The target is trehalose 6-phosphate phosphatase from Cellulomonas, or possibly one domain of it. The binder is a 115-residue nanobody.

Target sequence: MTEALPDVLGALAADPARRPLLVALDFDGTLAPLQDDPSASRILPAGVEVLARLAQTSGVALALVSGRAMHDLHVLAQVPEGTFLIGSHGAERARVTTFGLDRDVVQLTDEQADRLASLGAEAARIARGRDGVWVETKPTAVVVHTRLAEAVDAEPAEQEAIALGERLGSGVLHGKDVVEISVLRASKGEALTALRDELGAPVVLYAGDDVTDEHAFDALRADDVTVKVGAGTTAARFRVDDPDELVATLAALAEAL

Starting nanobody: EVQLVESGGGLVQAGESLRLSCAASGSISNYYELGWYRQPPGKQREGVAAIMGSGRIMYAESVKGRFAISKANAKNTVYLQMNSLRPEDTAVYYCKVSLLNSNYWGQGTQVTVSS

A model of the two together, with the target as the first chain:
């Protein structure tokens, strides 16, 4: 007999030996409905209330885990004090405080810094002469954006960016109208593992909706609580239909804790 | 499990200085925040200064340049040096230590600044 998600969460809530409980959540498509305008993404109102309650619960650590850069994640999510933020697919970490973000220092090796500079120069060459193709430089990555370009420019730019990333990058993510090339081997799964080890958390609850979350599900332990949000094949133990159902599930957990 | 005791408060004239101390009864290693907060008369508690787990020091805008936070790890003690005090700095000052999501607070020490 397969246990239902509410029963598993109820058992975790009732067991003080399973503390701290790390509640880690993706943002887009998980706590916030997917938006055509990425700057319009907001956590559901009921979700804001639930996160506030979880963040004040003894023995619970709260984290958001996202592909977004740290500044965007912080501004859009507006999560409670004490929340950990993991941005840029695991490459950035911070903790929300009364005084603002307490960000971890990101340091590149000399080799990684040289590769980042080379990636930047080559990405600029890919964008040159292709209207609507533009390059964003992050502390650990270069991003080639194609959303504003016609297909005749966008498709070659994406293919060239992917090839560049395979040659010089440590990780390549190809999303809708975007290719991101990192000089770090960062992943949501690795960042989650590092945080759980720091906290001494015996159990992680993780929810997410896309491919990078599937890799995180695979990296977590069999007895962790993994939740897929939405349709599609998943390695997660459990599924909910959408962000509203996830928030309702978390509300029940917060009440039981 | 960490007990915090503030000292050093009192009555002073505007423009004078005070130094607050916060002694912890146990180790404060592996902290996420070592901070000072204050509650002015009839107002909510507000942040004053903090040393973060990263080592970064942060101040409220209203005290920047006048107050300085420091710590002595060997003594498990956090300090707040308050210079150029103003009547609006009148408040009960609290020490805070954050370990994970557990917050420990002292009982507070009164600072009164007369004009």
């Amino acid at each position: 007999m397969t246990e239902a998600l509410p029963d598993v969460l109820g058992a975790l809530a009732a067991d003080p030996a399973r503390r701290p409980l790390l509640v880690a959540l993706d943002f887009d498509g998980t706590l916030a409905p997917l938006q055509d305008d990425p700057s319009a993404s907001r956590i559901l109102p009921a979700g804001v209330e639930v996160l506030a309650r979880l963040a004040q619960t003894s023995g619970v650590a709260l984290a958001l885990v996202s592909g977004r850069a740290m500044h965007d994640l912080h501004v859009l999510a507006q999560v409670p004090e004490g929340t950990f933020l993991i941005g840029s697919h695991g490459a950035e970490r911070a903790r929300v405080t009364t005084f603002g973000l307490d960000r971890d220092v990101v340091q590149l090796t000399d080799e990684q810094a040289d590769r980042l500079a080379s990636l930047g120069a080559e990405a600029a060459r890919i964008a040159r002469g292709r209207d609507g193709v533009w390059v964003e430089t992050k502390p650990t990555a270069v991003v080639v954006h194609t959303r504003l370009a016609e297909a005749v420019d966008a498709e070659p730019a994406e293919q060239e960016a992917i090839a560049l990333g395979e040659r010089l990058g440590s990780g390549v993510l190809h999303g809708k109208d975007v290719v991101e090339i990192s000089v770090l081997r960062a992943s949501k799964g690795e960042a989650l593992t590092a945080l759980r080890d720091e906290l001494g958390a015996p159990v992680v609850l993780y929810a997410g909706d896309d491919v990078t979350d599937e890799h995180a599900f695979d990296a977590l332990r069999a007895d962790d609580v993994t939740v897929k949000v939405g349709a599609g094949t998943t390695a997660a133990r459990f599924r909910v239909d959408d962000p509203d159902e996830l928030v309702a599930t978390l509300a029940a957990l917060a009440e039981a804790l | 499990e960490v007990q915090l005791v503030e000292s050093g408060g009192g009555l002073v004239q505007a423009g004078e200085s005070l130094r607050l101390s916060c002694a912890a009864s146990g180790s404060i290693s592996n902290y996420y925040e070592l901070g000072w907060y204050r509650q002015p008369p009839g107002k909510q508690r507000e942040g004053v200064a903090a040393i973060m787990g990263s080592g970064r020091i942060m101040y409220a805008e209203s005290v920047k340049g006048r107050f300085a936070i420091s710590k002595a790890n060997a003594k498990n003690t956090v300090y707040l040096q308050m210079n150029s005090l103003r009547p609006e700095d009148t408040a009960v000052y609290y020490c805070k230590v954050s370990l994970l999501n557990s917050n420990y607070w002292g009982q507070g020490t009164q600072v009164t600044v007369s004009s």

Residues are numbered sequentially along each chain, not by an antibody scheme. Every structure and binding verdict here comes from computation, not from experiment.

The site has two neighboring patches. One runs from the target's R95 through a loop containing F99 to D102 and R103, with F84 nearby. The other comprises A55 to A61, where a helix gives way to a loop and a strand, along with P20 and L199. At the start, the nanobody's CDR1 and CDR2 mostly meet the first patch, while CDR3 reaches into the second. Each step edits the best design so far, called the parent, and is compared with it.

## Step 1: Y32M and L99F

The binder's Y32, in CDR1, rests on the target's F84 and R95 and hydrogen bonds to its E198. The binder's L99, in CDR3, makes no lasting contact. Per the model, Y32M with L99F probably boosts affinity, and this design becomes the parent.

M32 keeps both packing partners but gives up the hydrogen bond, and the new phenylalanine has no stable partner. The binder's framework Y37 also stops packing against target T98. Flexible methionine may fit this surface more easily, but the contacts don't explain the gain, and neither edit can claim it alone.

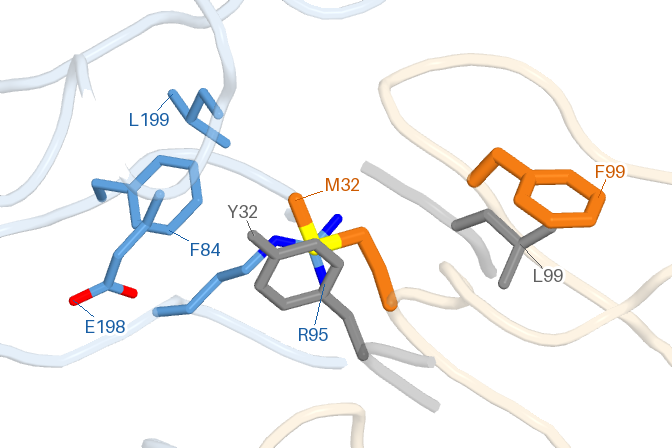
Y32M and L99F near target F84, R95, E198 and L199, with old side chains in gray, new ones in orange and target residues in blue. Throughout, dashed lines are the polar contacts of just the one model drawn; the text follows the consensus of the predictions, so the two can differ.

## Step 2: S54D

The binder's S54, in CDR2, hydrogen bonds to the target's D102. What S54D does, in the prediction, is sharply reduce binding.

The model can no longer place the nanobody reliably. Serine can donate a hydrogen bond to a carboxylate, whereas aspartate brings a second negative charge, so repulsion is a likely cause.

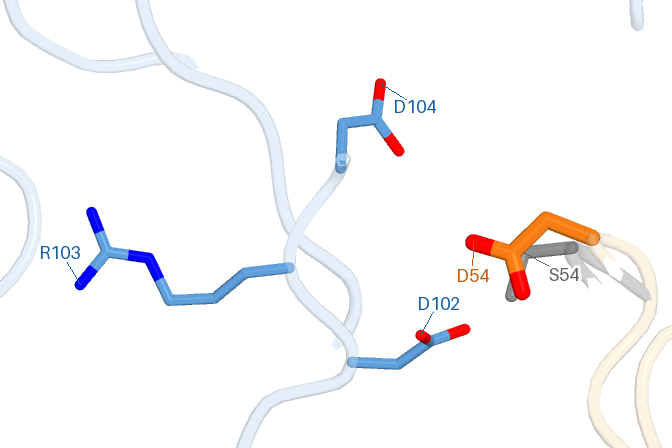
S54D, with the variant laid onto the parent's pose, beside target D102, R103 and D104.

## Step 3: M32E and N101S

The binder's M32 lies against target F84 and R95. Its N101, in CDR3, touches target T57 and hydrogen bonds to the backbone of T57 and V60. This pair of edits comes with a large drop in predicted affinity.

E32 forms a salt bridge with R95 but leaves F84. S101 sits against target A61 and makes a backbone-to-backbone bond with G59, while the binder's L100 loses A61. Serine may be too short to replace asparagine's bonds, though either edit could be responsible.

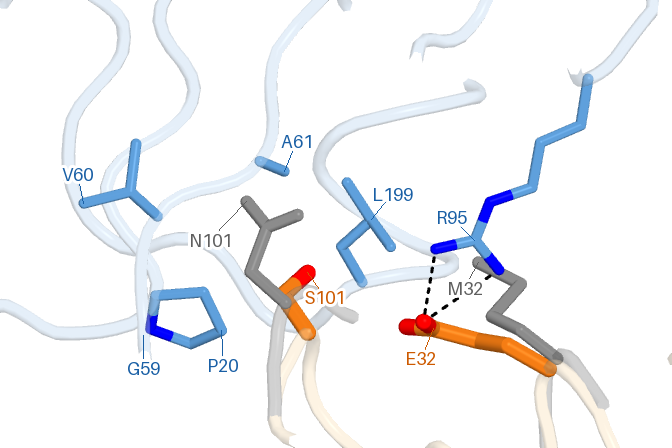
N101S and M32E, with the old binder laid onto the new pose, among target P20, G59, V60, A61, R95 and L199.

## Step 4: L100H and N101M

The binder's L100 nestles against target P20, V60 and A61, next to N101 and its bonds to the target backbone. According to the model, L100H with N101M probably lowers affinity.

H100 lies against target E198 and L199 instead, while M101 takes up P20, G59 and V60. Methionine seems to inherit part of leucine's nonpolar seat, but it cannot supply an amide's hydrogen bonds, which may be part of the cost.

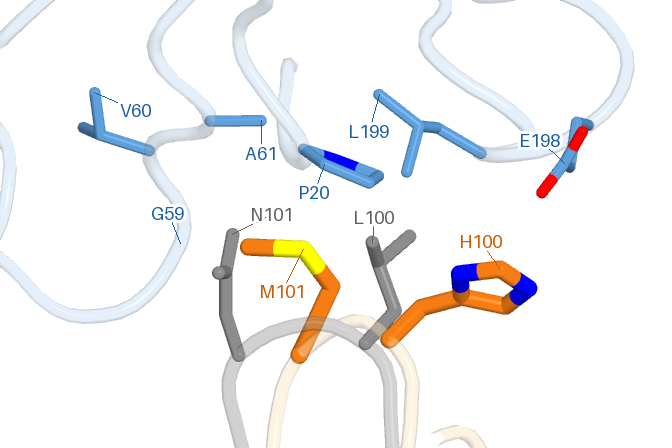
N101M and L100H, with the old binder laid onto the new pose, near target P20, G59, V60, A61, E198 and L199.

## Step 5: M32Y and M58L

M32Y restores the binder's original residue against target F84 and R95. M58L changes a CDR2 methionine that covers target F99 and G100. What the pair does, by the model's account, is cut binding severely.

No dependable pose emerges. Branched leucine may follow the target loop less well than methionine does. But the edit at 32 also undoes part of step 1, so the blame cannot be assigned.

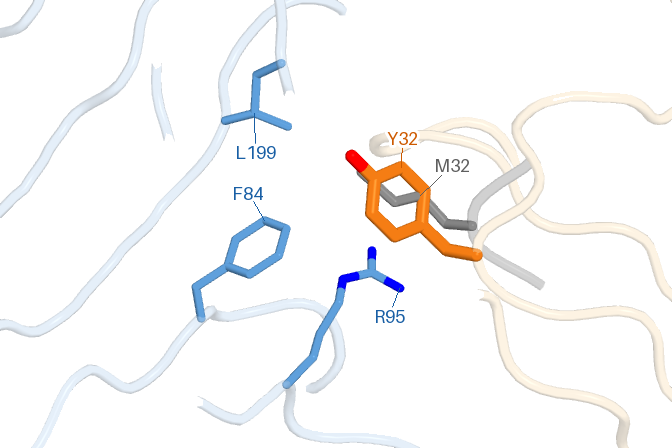
M32Y beside target F84, R95 and L199.

## Step 6: M58W and Y59I

The binder's M58 spans target F99 and G100, and its neighbor Y59 only grazes that same phenylalanine. Predicted affinity weakens with M58W and Y59I.

W58 keeps the phenylalanine but loses G100, and I59 has no regular partner. The binder's S54 gains a backbone bond to target D102, while its Y37 loses a bond to T98. A bigger side chain at 58 evidently need not cover more of the loop, although the change at 59 may contribute too.

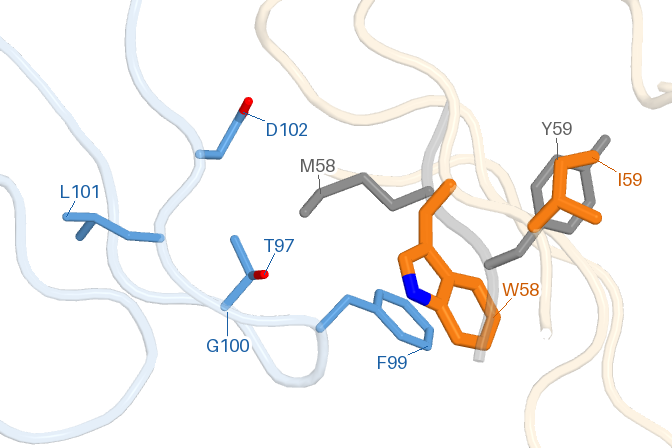
M58W and Y59I near target T97, F99, G100, L101 and D102.

## Step 7: E33I and Y59F

The binder's E33, in CDR1, and Y59 each just brush the target's F99. Per the model, E33I with Y59F probably lowers affinity a great deal.

The pose becomes uncertain, and such light contacts don't explain why. Both edits remove polar groups, which might help hold the nanobody's own loops in shape.

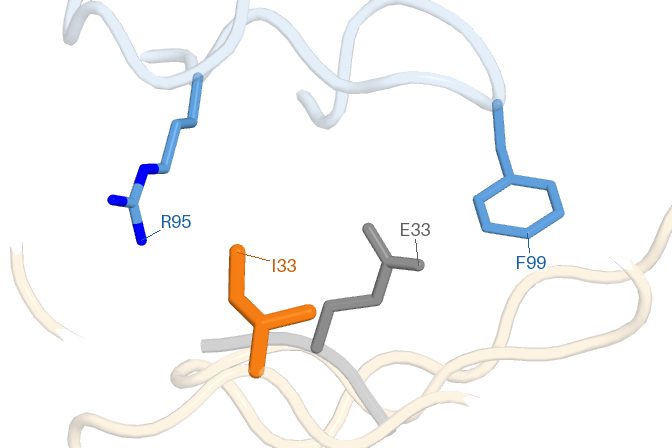
E33I near target R95 and F99.

## Step 8: N101Y

This time the binder's N101, with its bonds to the backbone of target T57 and V60, changes alone. The predicted effect of N101Y is a steep loss of binding.

The model finds no convincing placement. A small amide can tuck against exposed backbone and both donate and accept hydrogen bonds, and a bulky ring probably cannot do so in the same space. The weaker designs carrying serine and methionine here fit that reading.

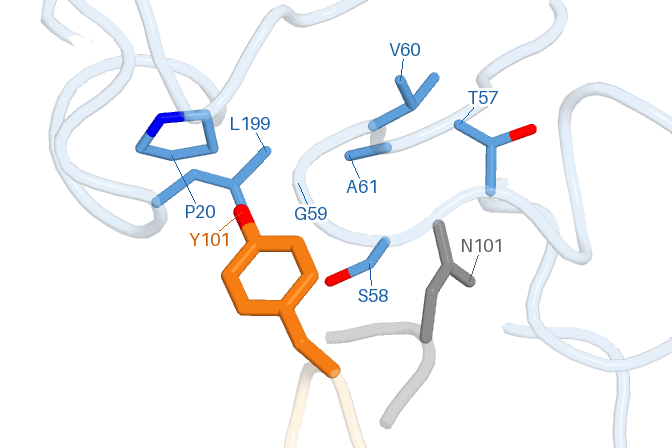
N101Y among target P20, T57, S58, G59, V60, A61 and L199.

## Step 9: R56D

The binder's R56, in CDR2, forms a salt bridge with target D102 and a hydrogen bond to the backbone of R103. With R56D, modelled affinity is much weaker.

D56 puts a negative charge close to D102, and the binder's M32 also comes away from target F84. Trading attraction for repulsion is the likely problem. As in step 2, this acidic stretch of the target appears to reject another acid.

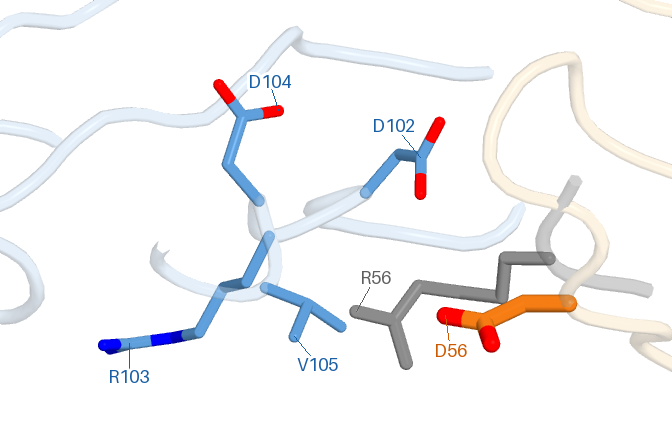
R56D beside target D102, R103, D104 and V105.

## Step 10: S102T

The binder's S102, in CDR3, makes only glancing contact with target S58. The model suggests that S102T boosts affinity, and the edit is carried forward.

T102 hydrogen bonds to S58. The binder's N101 adds a bond to the backbone of target A55, and Y37 settles back against T98. Threonine keeps the hydroxyl and adds a methyl group, which may restrict its motion and hold it in a better bonding position.

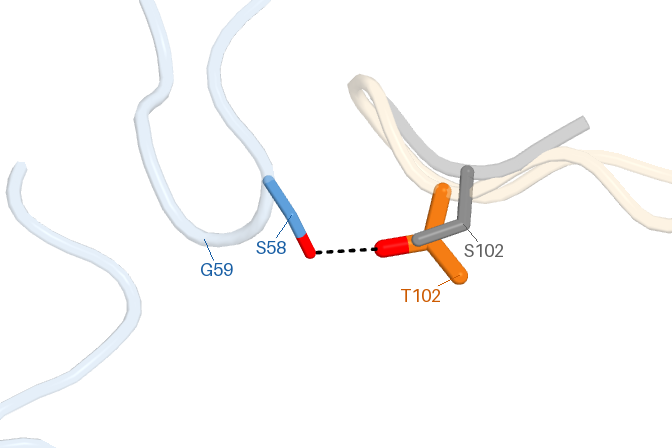
S102T beside target S58 and G59.

## Step 11: N101E

In the new parent, the binder's N101 bonds to the backbone of target L54, A55, T57 and V60, and lies against A55, Q56 and T57. What N101E is expected to do is reduce binding heavily.

E101 is left touching target G59, with a bond from its own backbone to S58, and the binder's T102 loses its bond to S58. Backbone carbonyls at the end of a helix favor hydrogen bond donors. Asparagine is one, whereas glutamate is longer, negative and unable to donate, which probably explains the loss.

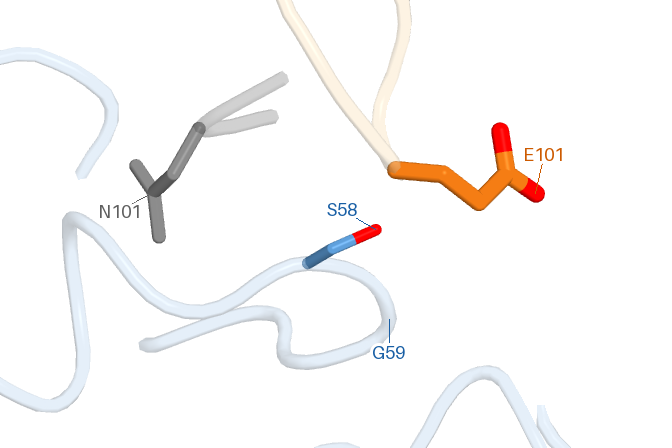
N101E, with the old binder laid onto the new pose, near target S58 and G59.

## Step 12: S29P

The binder's S29, in CDR1, has no consistent contact with the target. Predicted affinity improves with S29P, so this design becomes the parent.

P29 has no such contact either, and the changes appear elsewhere. The binder's F99 now rests on target L199, and its L100 makes a backbone-to-backbone bond with G59. Meanwhile, binder Y37 lets go of target T98 and F99, and N101 loses its bond to V60. Proline may stiffen CDR1 and shift how the nanobody sits, but any such effect is indirect.

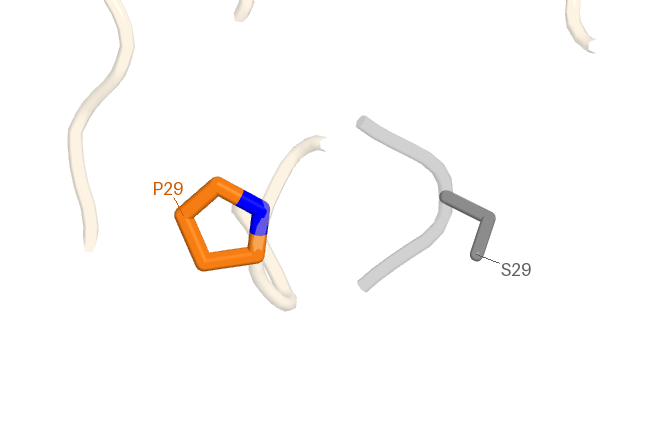
S29P, with the old binder laid onto the new pose and no target residue close enough to draw.

## Step 13: M32D and A50S

The binder's M32 still meets target F84 and R95, and its A50, in CDR2, touches target F99. Per the model, M32D with A50S probably leaves affinity about where it is, and the parent stays.

Like E32 earlier, D32 trades F84 for a salt bridge with R95. S50 keeps alanine's contact, though the binder's M52 loses target F99 and its M58 loses G100. The salt bridge may offset the lost packing. An acid at 32 can therefore be tolerated, at least in this combination, which hints that N101S matters in step 3.

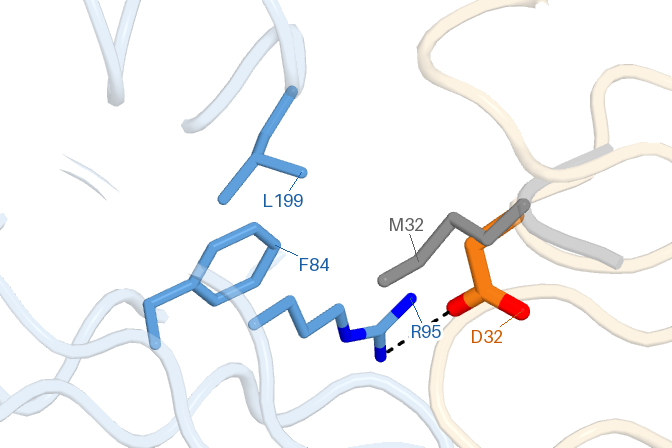
M32D beside target F84, R95 and L199.

## Step 14: R56G and Y59V

The binder's R56 lies along target D102, pairs with its charge and bonds to the backbone of R103. Y59 still just skims target F99. Together, R56G and Y59V are predicted to reduce binding drastically.

Neither replacement keeps a stable contact. Glycine introduces no repulsion, so simply losing arginine's interactions may be costly, although Y59V could share the responsibility.

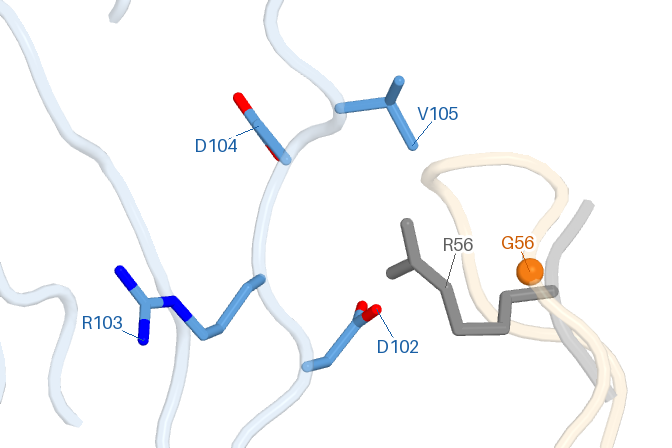
R56G near target D102, R103, D104 and V105.

## Step 15: E33W

The binder's E33 sits at the very edge of target F99. E33W weakens computed affinity by a wide margin.

W33 does pack against that phenylalanine, and the binder gains contacts with target L199 and V60. However, its A50 loses the phenylalanine, and its M58 loses target G100 and D102. The large ring probably crowds the target loop out of its fit with CDR2. Step 7 also puts a hydrophobic residue at 33, so losing glutamate itself may matter.

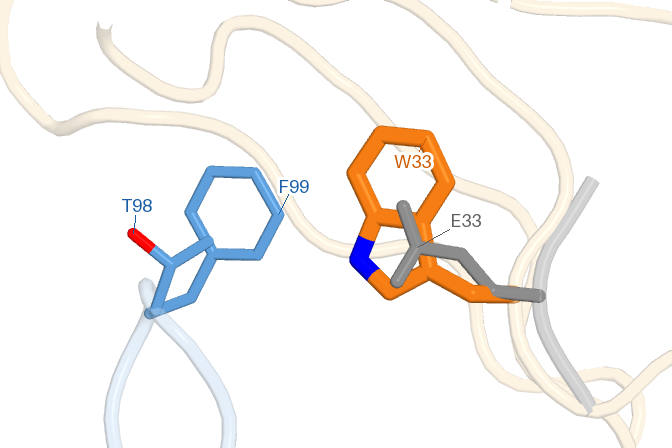
E33W beside target T98 and F99.

## Step 16: M32H

This edit changes only the binder's M32, which leans on target F84 and R95. In the model, M32H probably lowers affinity.

H32 keeps both partners. Elsewhere, the binder's F99 loses target L199, L100 loses its backbone bond to G59, and M58 loses D102, despite added contacts from Y37 and N101. The rigid ring may nudge the nanobody out of the seating it gains in step 12.

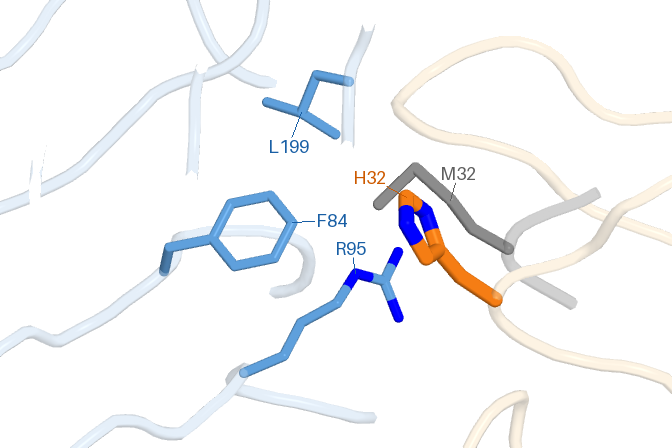
M32H beside target F84, R95 and L199.

## The resulting design

The best design comes from step 12 and carries S29P, Y32M, L99F and S102T. It is predicted to bind far better than the starting nanobody, and the model is confident in its interface.

Final sequence: EVQLVESGGGLVQAGESLRLSCAASGSIPNYMELGWYRQPPGKQREGVAAIMGSGRIMYAESVKGRFAISKANAKNTVYLQMNSLRPEDTAVYYCKVSFLNTNYWGQGTQVTVSS

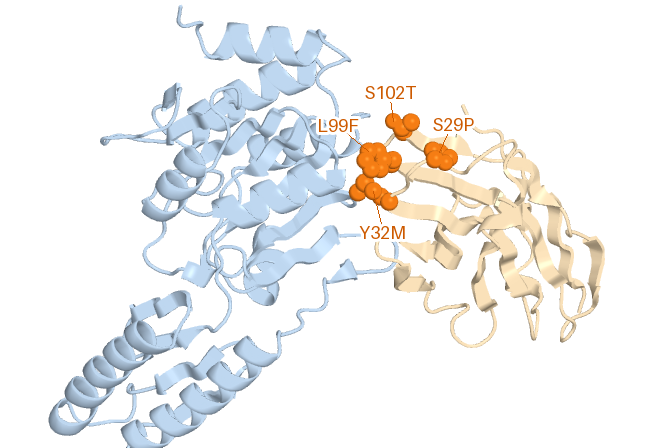
The whole final complex, with the target in pale blue, the binder in pale orange and side chains that differ from the start as orange spheres.

## What this target wants

The predictions favor two polar anchors. One is a small amide at binder position 101, bonding to the target backbone around A55 and T57, supported by threonine at 102 against target S58. The other is arginine at binder position 56, paired with target D102 and the backbone of R103.

Around those anchors, they favor nonpolar packing. The binder's A50, M52 and M58 gather around target F99, and its M32 covers F84 and R95. In CDR3, L100 meets target P20, G59, A61 and L199, and the binder's F99 joins it on L199. Most of these preferences rest on contacts or paired edits, so they are less certain. Proline at binder position 29 appears to help without a direct contact.

The predictions argue against acids at binder positions 54 and 56, tryptophan at 33, histidine at 32 and replacing N101. Every design that changes the binder's Y59 also fares worse, though always alongside another edit. A new salt bridge or ring contact is no guarantee of better predicted binding, especially when it disturbs the fit elsewhere.